The target was an HMA domain-containing protein from Bacteroidota.

Target sequence: MQVEVFKTNVKTKKNADMVVNLIKRILPVGKVNFDLEDCDKILRIEANEIQLQSILKLLLDLGFTCTPLE

Starting nanobody, numbered sequentially along the chain: QVQLQESGGGLVQPGGSLRLSCAASGSTISDKFVGWYRQAPGKQREPVAISLGPGSAWYAEPVKGRFTISRDNAQNKVYLQMNSLKPEDTAVYYCWLESYDGSFQSWGQGTQVTVSS

Predicted starting complex, target first:
């Protein structure tokens, strides 16, 4: 089980829910959630295998920025 | 009731092409995720291509550069152009539609694509 966290510009719960639902449909993930109270609007993903480039491209295609935090 | 009807499947030689079509009724596609999943024998159904909106799409890695999804919102149809087909693409292909908030989804009955010499 791996965990990756990302800085994003997703600001609203509506948009966060859309992103979470889409990720769960297309990627083999265990847990996906946003922390919108964080100033960096953190996206957190738990999975056995993190498909980093797919996540980055997905948020970009939806019109958001997404940067991995190591 | 939302209904999705696929067409365009069949038997094709390796390197060939097919174009799948999906007609939707009972819901507009313009405000939905729409796309294609496939299920090969003995495997789980997996996403292949998803139209995220006009001009924006996601593709699974094995099909990038070979498959192209498109939508026609006016005719309420979604298409999958499949080029350079390989035996590994053999599967039942399902049209899929889902509301952005995840409150409902619908599946077609599936269309068989067989790539064999």
């Amino acid at each position: 089980m791996q965990v990756e966290v990302f800085k994003t510009n997703v600001k609203t719960k509506k948009n966060a829910d859309m992103v979470v639902n889409l990720i769960k449909r297309i990627l083999p993930v265990g847990k996906v959630n946003f922390d919108l109270e964080d100033c960096d609007k953190i996206l957190r993903i738990e999975a056995n295998e993190i498909q980093l480039q797919s996540i980055l491209k997905l948020l970009l295609d939806l019109g958001f920025t997404c940067t991995p935090l190591e | 009731q939302v209904q999705l009807q696929e067409s365009g499947g069949g038997l094709v030689q390796p390197g060939g092409s097919l174009r799948l079509s999906c007609a939707a009724s009972g819901s507009t596609i313009s405000d939905k995720f729409v796309g294609w999943y496939r299920q090969a024998p003995g495997k789980q159904r997996e996403p292949v291509a998803i139209s995220l909106g006009p001009g924006s799409a996601w593709y699974a890695e094995p099909v990038k550069g070979r498959f192209t999804i498109s939508r026609d919102n006016a005719q309420n149809k979604v298409y999958l152009q499949m080029n350079s087909l390989k035996p590994e693409d053999t599967a039942v292909y399902y049209c899929w539609l889902e509301s952005y908030d995840g409150s409902f989804q619908s599946w077609g009955q599936g269309t068989q694509v067989t790539v064999s010499s």

All structures and binding effects described here were computational predictions rather than measurements.

## Candidate 1: W58Y + E98R

The W58Y + E98R variant's predicted affinity for the target decreased relative to the starting design, which served as the baseline. The edits shrank an aromatic side chain in CDR2 and reversed a charge in CDR3. Neither design could be placed reliably on the target, so contacts offered no explanation.

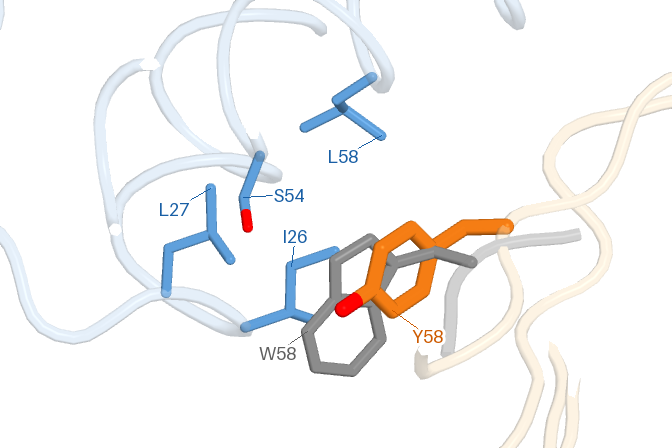
W58Y near target Ile26, Leu27 and Leu58, with the old side chain gray, the new one orange and target residues blue. Here and below, any dashes link polar atoms that lie close in one sampled model; the text counts only contacts that most of the models share.

## Candidate 2: I50G + S56E

Carrying I50G + S56E, the binder was impaired in predicted binding relative to the baseline. CDR2 lost a hydrophobic side chain and gained an acidic one. The binding mode remained uncertain, leaving the cause unresolved.

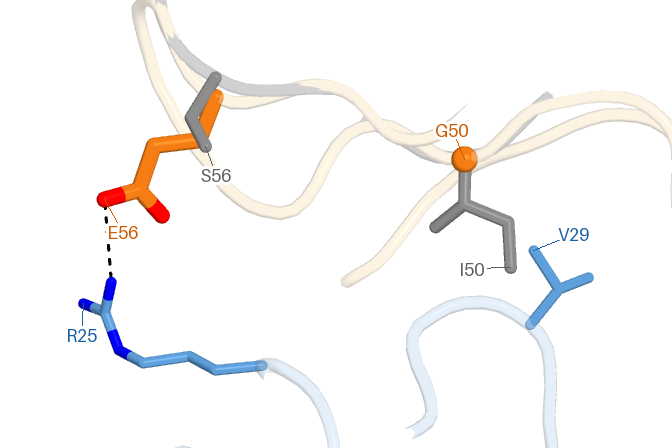
I50G + S56E near target Arg25 and Val29, with the old binder superimposed on the new pose.

## Candidate 3: L52E + Q105E

The L52E + Q105E variant was predicted to bind about as well as the baseline and was not retained. Adding negative charge to CDR2 and CDR3 produced no well-defined complex, and the separate effects could not be distinguished.

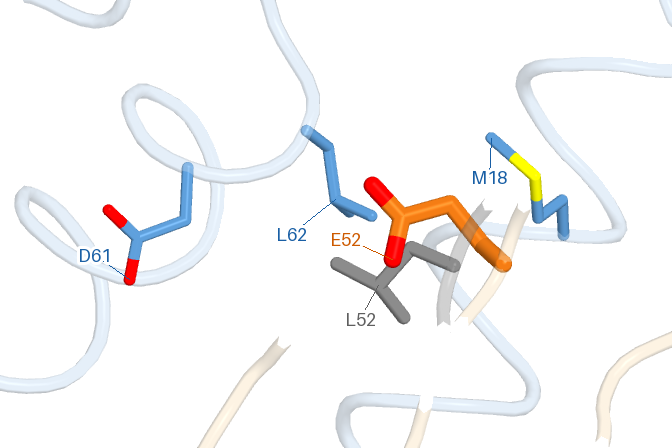
L52E near target Met18, Asp61 and Leu62, with the old binder superimposed on the new pose.

## Candidate 4: I50E + S56N

With I50E + S56N in place, modelled binding was weaker than for the baseline. As in candidate 2, the hydrophobic Ile50 of CDR2 was lost, but the accompanying edit and the lack of a reliable pose prevented attributing the decline to it.

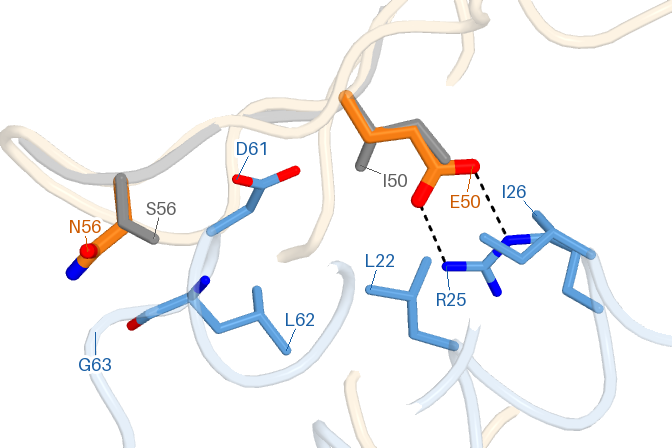
I50E + S56N near target Leu22, Arg25, Ile26 and Asp61, with the old binder superimposed on the new pose.

## Candidate 5: S56H + D101Y

The S56H + D101Y variant's predicted affinity increased, and it became the baseline. A well-defined complex now emerged. In CDR2, His56 lay against target Asp61 and hydrogen-bonded to it. In CDR3, Tyr101 rested on target Lys14 and Met18 and hydrogen-bonded to target Asn15.

Both new side chains combined a ring with hydrogen-bonding capacity, which plausibly suited these partly polar helical surfaces. This comparison could not apportion the gain between them.

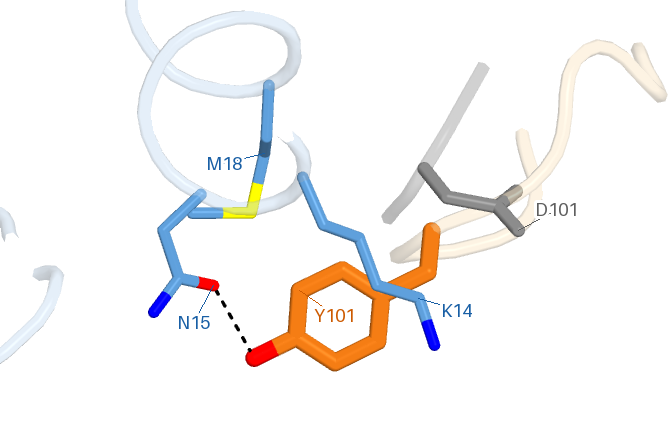
D101Y near target Lys14, Asn15 and Met18, with the old binder superimposed on the new pose.

## Candidate 6: Q105D

Carrying Q105D, the binder was severely impaired in predicted binding relative to the baseline. Gln105 in CDR3 had hydrogen-bonded to target Arg25, whereas the variant had no reliable pose. Although its charge complements arginine, aspartate is one methylene shorter than glutamine and may have fallen short. Binder Glu98 also already formed a salt bridge with that arginine.

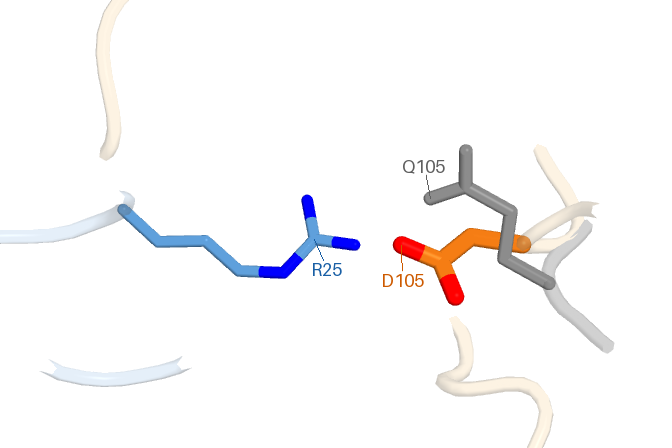
Q105D near target Arg25, with the variant superimposed on the earlier pose.

## Candidate 7: I50Y

The I50Y variant was expected to bind far less avidly than the baseline. Ile50 in CDR2 had only grazed target Ile26, yet tyrosine left the complex poorly defined. The slight contact evidently did not signal room for a large ring, which may have crowded the interface or the neighboring binder residues.

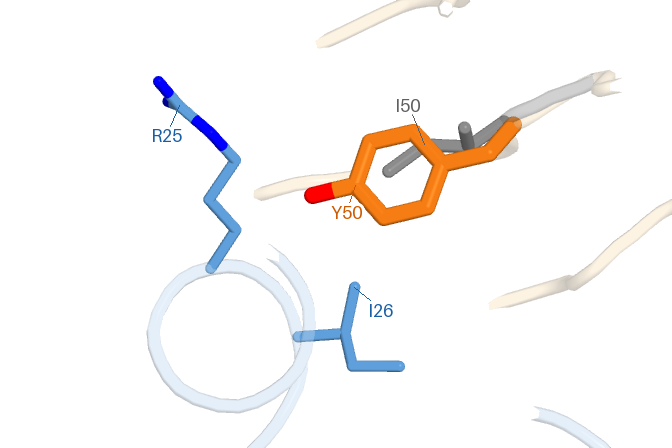
I50Y near target Arg25 and Ile26, with the variant superimposed on the earlier pose.

## Candidate 8: G55N + E98L

With G55N + E98L in place, predicted binding was stronger than for the baseline, and both edits were carried forward. Position 55 in CDR2 made no consistent target contact as either glycine or asparagine. In CDR3, the salt bridge from Glu98 to target Arg25 gave way to packing of Leu98 against the same residue. Framework Tyr37 gained a hydrogen bond to the backbone of target Arg25, while the backbone of binder Ala57 lost one to target Lys57.

Arginine has a hydrocarbon stem as well as a charged tip, and covering that stem may have outweighed the lost ion pair. Neither edit was tested alone, however.

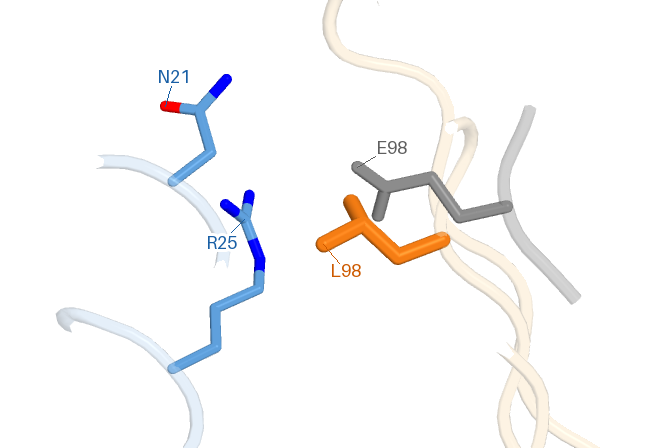
E98L near target Asn21 and Arg25.

## Candidate 9: L52E + H56R

The L52E + H56R variant's computed affinity fell sharply, and its pose became uncertain. In the baseline's CDR2, Leu52 had packed against target Leu58, and His56 had engaged target Asp61. Glutamate would be costly to bury beside leucine, while arginine, despite its complementary charge, might not reproduce the fit of histidine. Either edit could have been responsible.

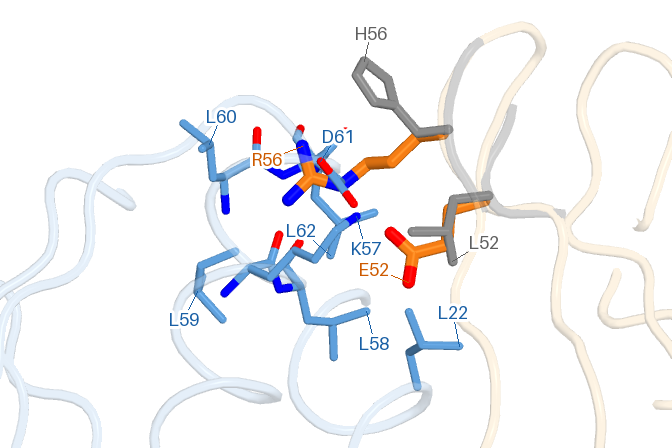
L52E + H56R near target Leu22, Leu58 and Asp61, with the variant superimposed on the earlier pose.

## Candidate 10: L52F + W58F

Carrying L52F + W58F, the binder was greatly impaired in modelled binding and lacked a dependable pose. The CDR2 residues Leu52 and Trp58 had rested on target Leu58 and Ile26, respectively. Both replacements were hydrophobic, suggesting that shape mattered here: one added bulk and the other removed it.

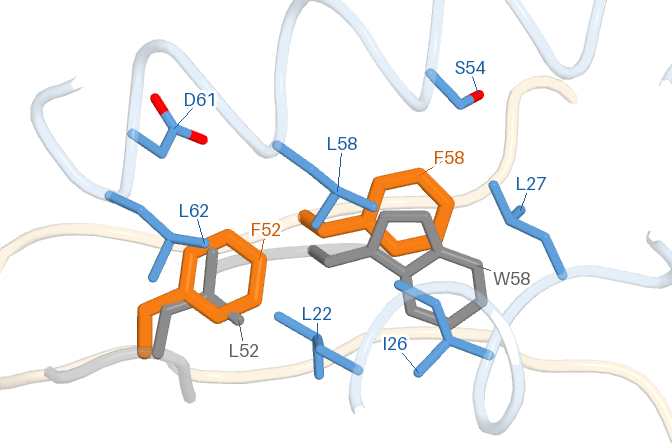
L52F + W58F near target Leu22, Ile26 and Leu58.

## Candidate 11: I50L + Y101H

The I50L + Y101H variant was predicted to bind much less avidly than the baseline, with no reliable pose. Ile50 had packed against target Ile26, and Tyr101 against the helix bearing target Lys14, Asn15 and Met18. Leucine shifted the branch point in CDR2 and histidine shortened the reach of CDR3, so either contact might have suffered.

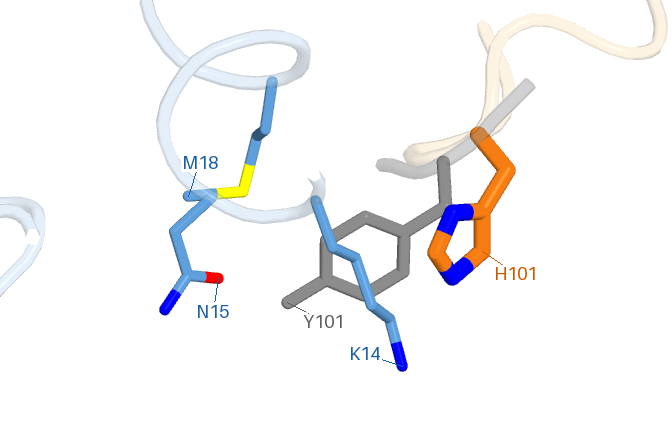
Y101H near target Lys14, Asn15 and Met18, with the variant superimposed on the earlier pose.

## Candidate 12: W58Q + Y101F

With W58Q + Y101F in place, predicted binding was far weaker than for the baseline, and the complex was ill defined. Glutamine removed the indole that had covered target Ile26. Phenylalanine kept a ring at position 101 but lacked the hydroxyl, the probable partner of target Asn15. The two losses could not be separated.

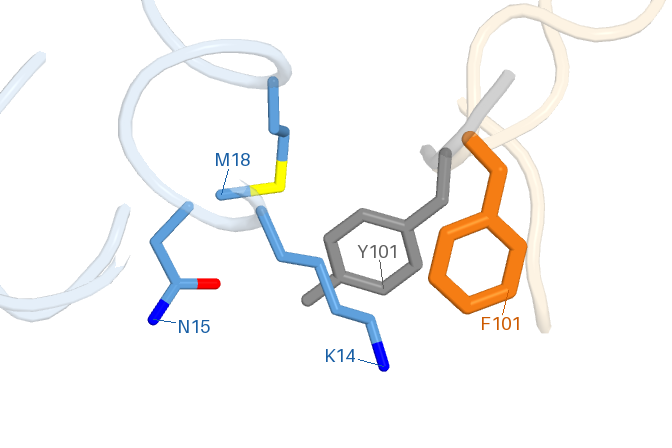
Y101F near target Lys14, Asn15 and Met18, with the variant superimposed on the earlier pose.

## Candidate 13: A57F + Y100I

The A57F + Y100I variant's predicted affinity decreased greatly, and no credible pose remained. Ala57 in CDR2 had lightly brushed target Lys57 and Asp61, while Tyr100 in CDR3 had lain against target Met18. Phenylalanine may have been too bulky for that charged edge, or isoleucine a poor substitute for a flat ring against methionine.

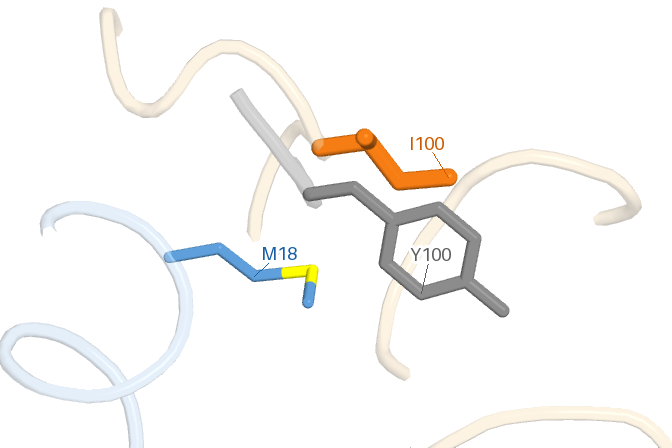
Y100I near target Met18, with the variant superimposed on the earlier pose.

## Candidate 14: Y100P

Carrying Y100P alone, the binder was severely impaired in predicted binding and could not be placed with confidence. Proline removed the ring that had met target Met18 and also constrained the CDR3 backbone. The result was consistent with a need for aromatic packing here, although loop distortion was also plausible.

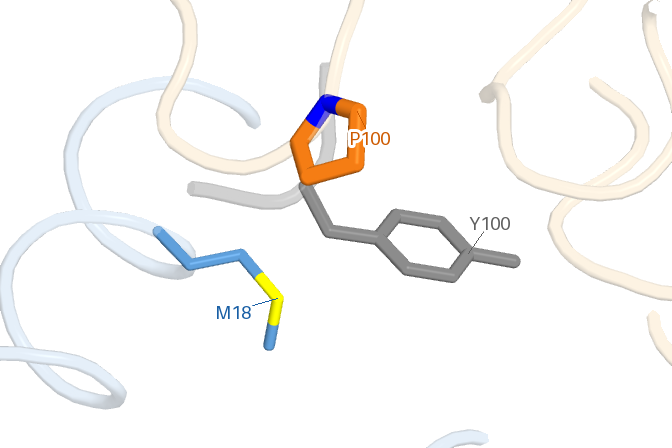
Y100P near target Met18.

## Candidate 15: L52M + Y101W

The L52M + Y101W variant was expected to bind far less avidly than the baseline, and its binding mode was unresolved. Flexible methionine replaced the branched leucine that had contacted target Leu58. Tryptophan offered target Lys14 and Met18 a larger ring but changed the hydrogen-bonding geometry available to target Asn15. Either change may have spoiled a close fit.

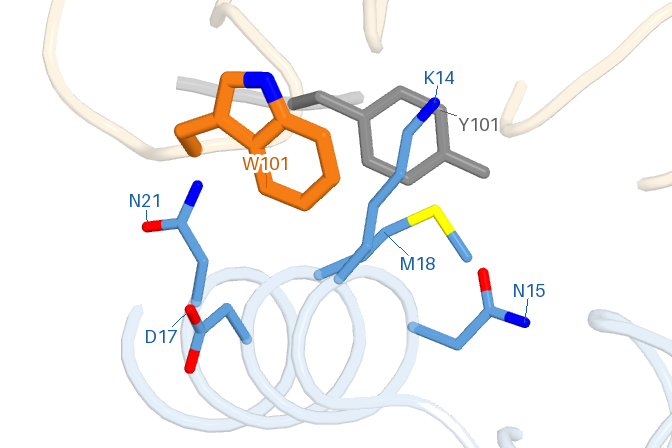
Y101W near target Lys14, Asn15, Met18 and Asn21.

## Candidate 16: Y101D

With Y101D in place, modelled binding was weaker than for the baseline. This reversion to the starting residue preserved a defined complex, but the contacts with target Lys14, Asn15 and Met18 gave way to a backbone hydrogen bond with target Asn21.

The single edit showed that Tyr101 contributed to predicted binding, probably through packing and hydrogen bonding together. Since the pose survived without it, the larger losses in candidates 11, 12 and 15 may have owed much to their CDR2 edits.

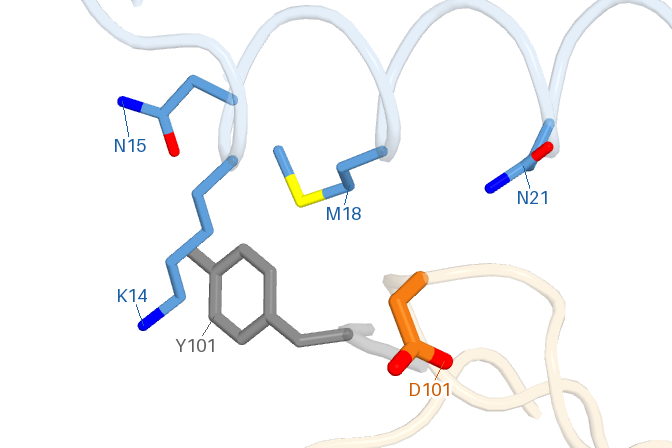
Y101D near target Lys14, Asn15, Met18 and Asn21.

## Candidate 17: Q105E

The Q105E variant's predicted affinity increased greatly, and it became the baseline. The hydrogen bond from Gln105 in CDR3 to target Arg25 became a salt bridge. Glutamate kept the length of glutamine while adding a complementary charge, which probably distinguished it from the aspartate of candidate 6, although that variant also still carried Glu98.

The same edit had brought no net gain in candidate 3, where it accompanied L52E in a binder without a settled pose. Its benefit thus appeared to depend on the surrounding interface.

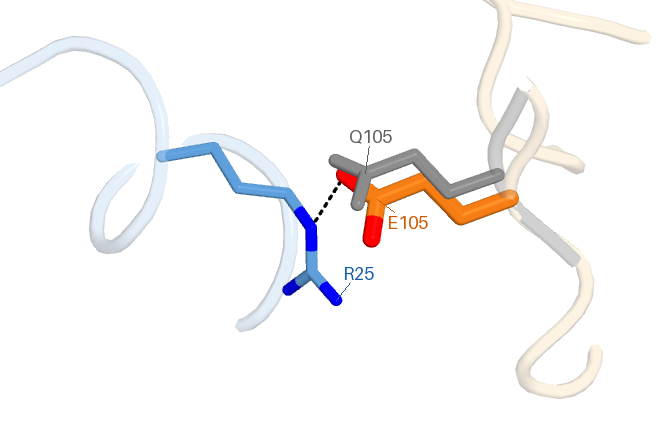
Q105E near target Arg25.

## Candidate 18: F33Y + Y101N

Carrying F33Y + Y101N, the binder was greatly impaired in predicted binding relative to the baseline and lost its defined pose. Phe33 in CDR1 had nestled against target Met18, Leu22 and Leu62, a nonpolar patch where an added hydroxyl might find no partner. Asparagine also removed the Tyr101 ring from target Lys14, Asn15 and Met18, so both edits may have contributed.

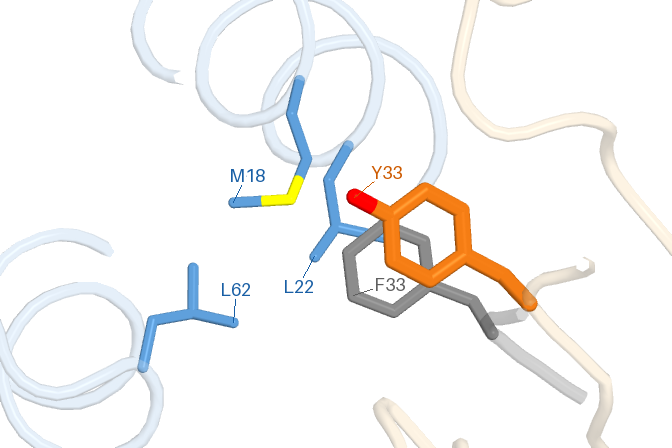
F33Y near target Met18, Leu22 and Leu62.

## The preferred design and the target's requirements

Candidate 17 was the best design overall. It carried G55N + S56H + E98L + D101Y + Q105E, had a confidently modelled interface and was predicted to bind far better than the starting nanobody.

Final sequence: QVQLQESGGGLVQPGGSLRLSCAASGSTISDKFVGWYRQAPGKQREPVAISLGPNHAWYAEPVKGRFTISRDNAQNKVYLQMNSLKPEDTAVYYCWLLSYYGSFESWGQGTQVTVSS

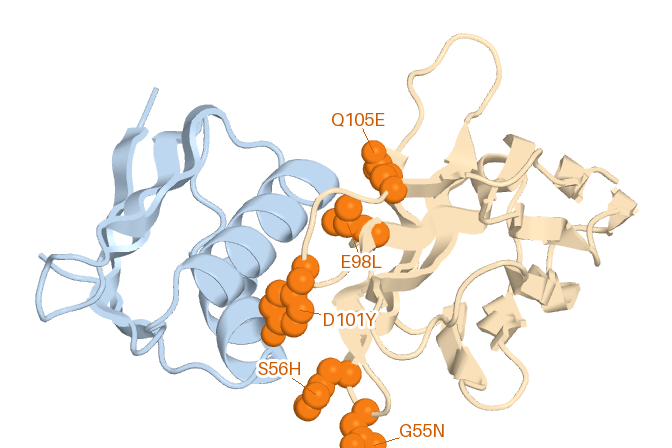
The final complex, with the target pale blue, the binder pale orange and side chains differing from the start shown as orange spheres.

The predictions favored closely fitted nonpolar side chains over the target's hydrophobic helical surface. Binder Phe33 covered target Met18, Leu22 and Leu62, and binder Leu52 met target Leu22 and Leu58. Binder Pro47, Ile50 and Trp58 surrounded target Ile26, while binder Tyr100 supplied a ring against target Met18.

Around this core, the models favored side chains that matched the target's polar groups. Binder Tyr101 packed along target Lys14, Asn15 and Met18 and hydrogen-bonded to the asparagine, and binder His56 paired with target Asp61. Target Arg25 was best served by packing from binder Trp96 and Leu98, a hydrogen bond to its backbone from binder Tyr37, and a salt bridge from binder Glu105.

The clearest changes to avoid, according to the single-edit predictions, were a bulky ring at binder position 50, proline at 100 and aspartate at 101 or 105. Paired edits suggested, less certainly, that adding polarity to the hydrophobic core or reshaping its side chains, even conservatively, was also unfavorable.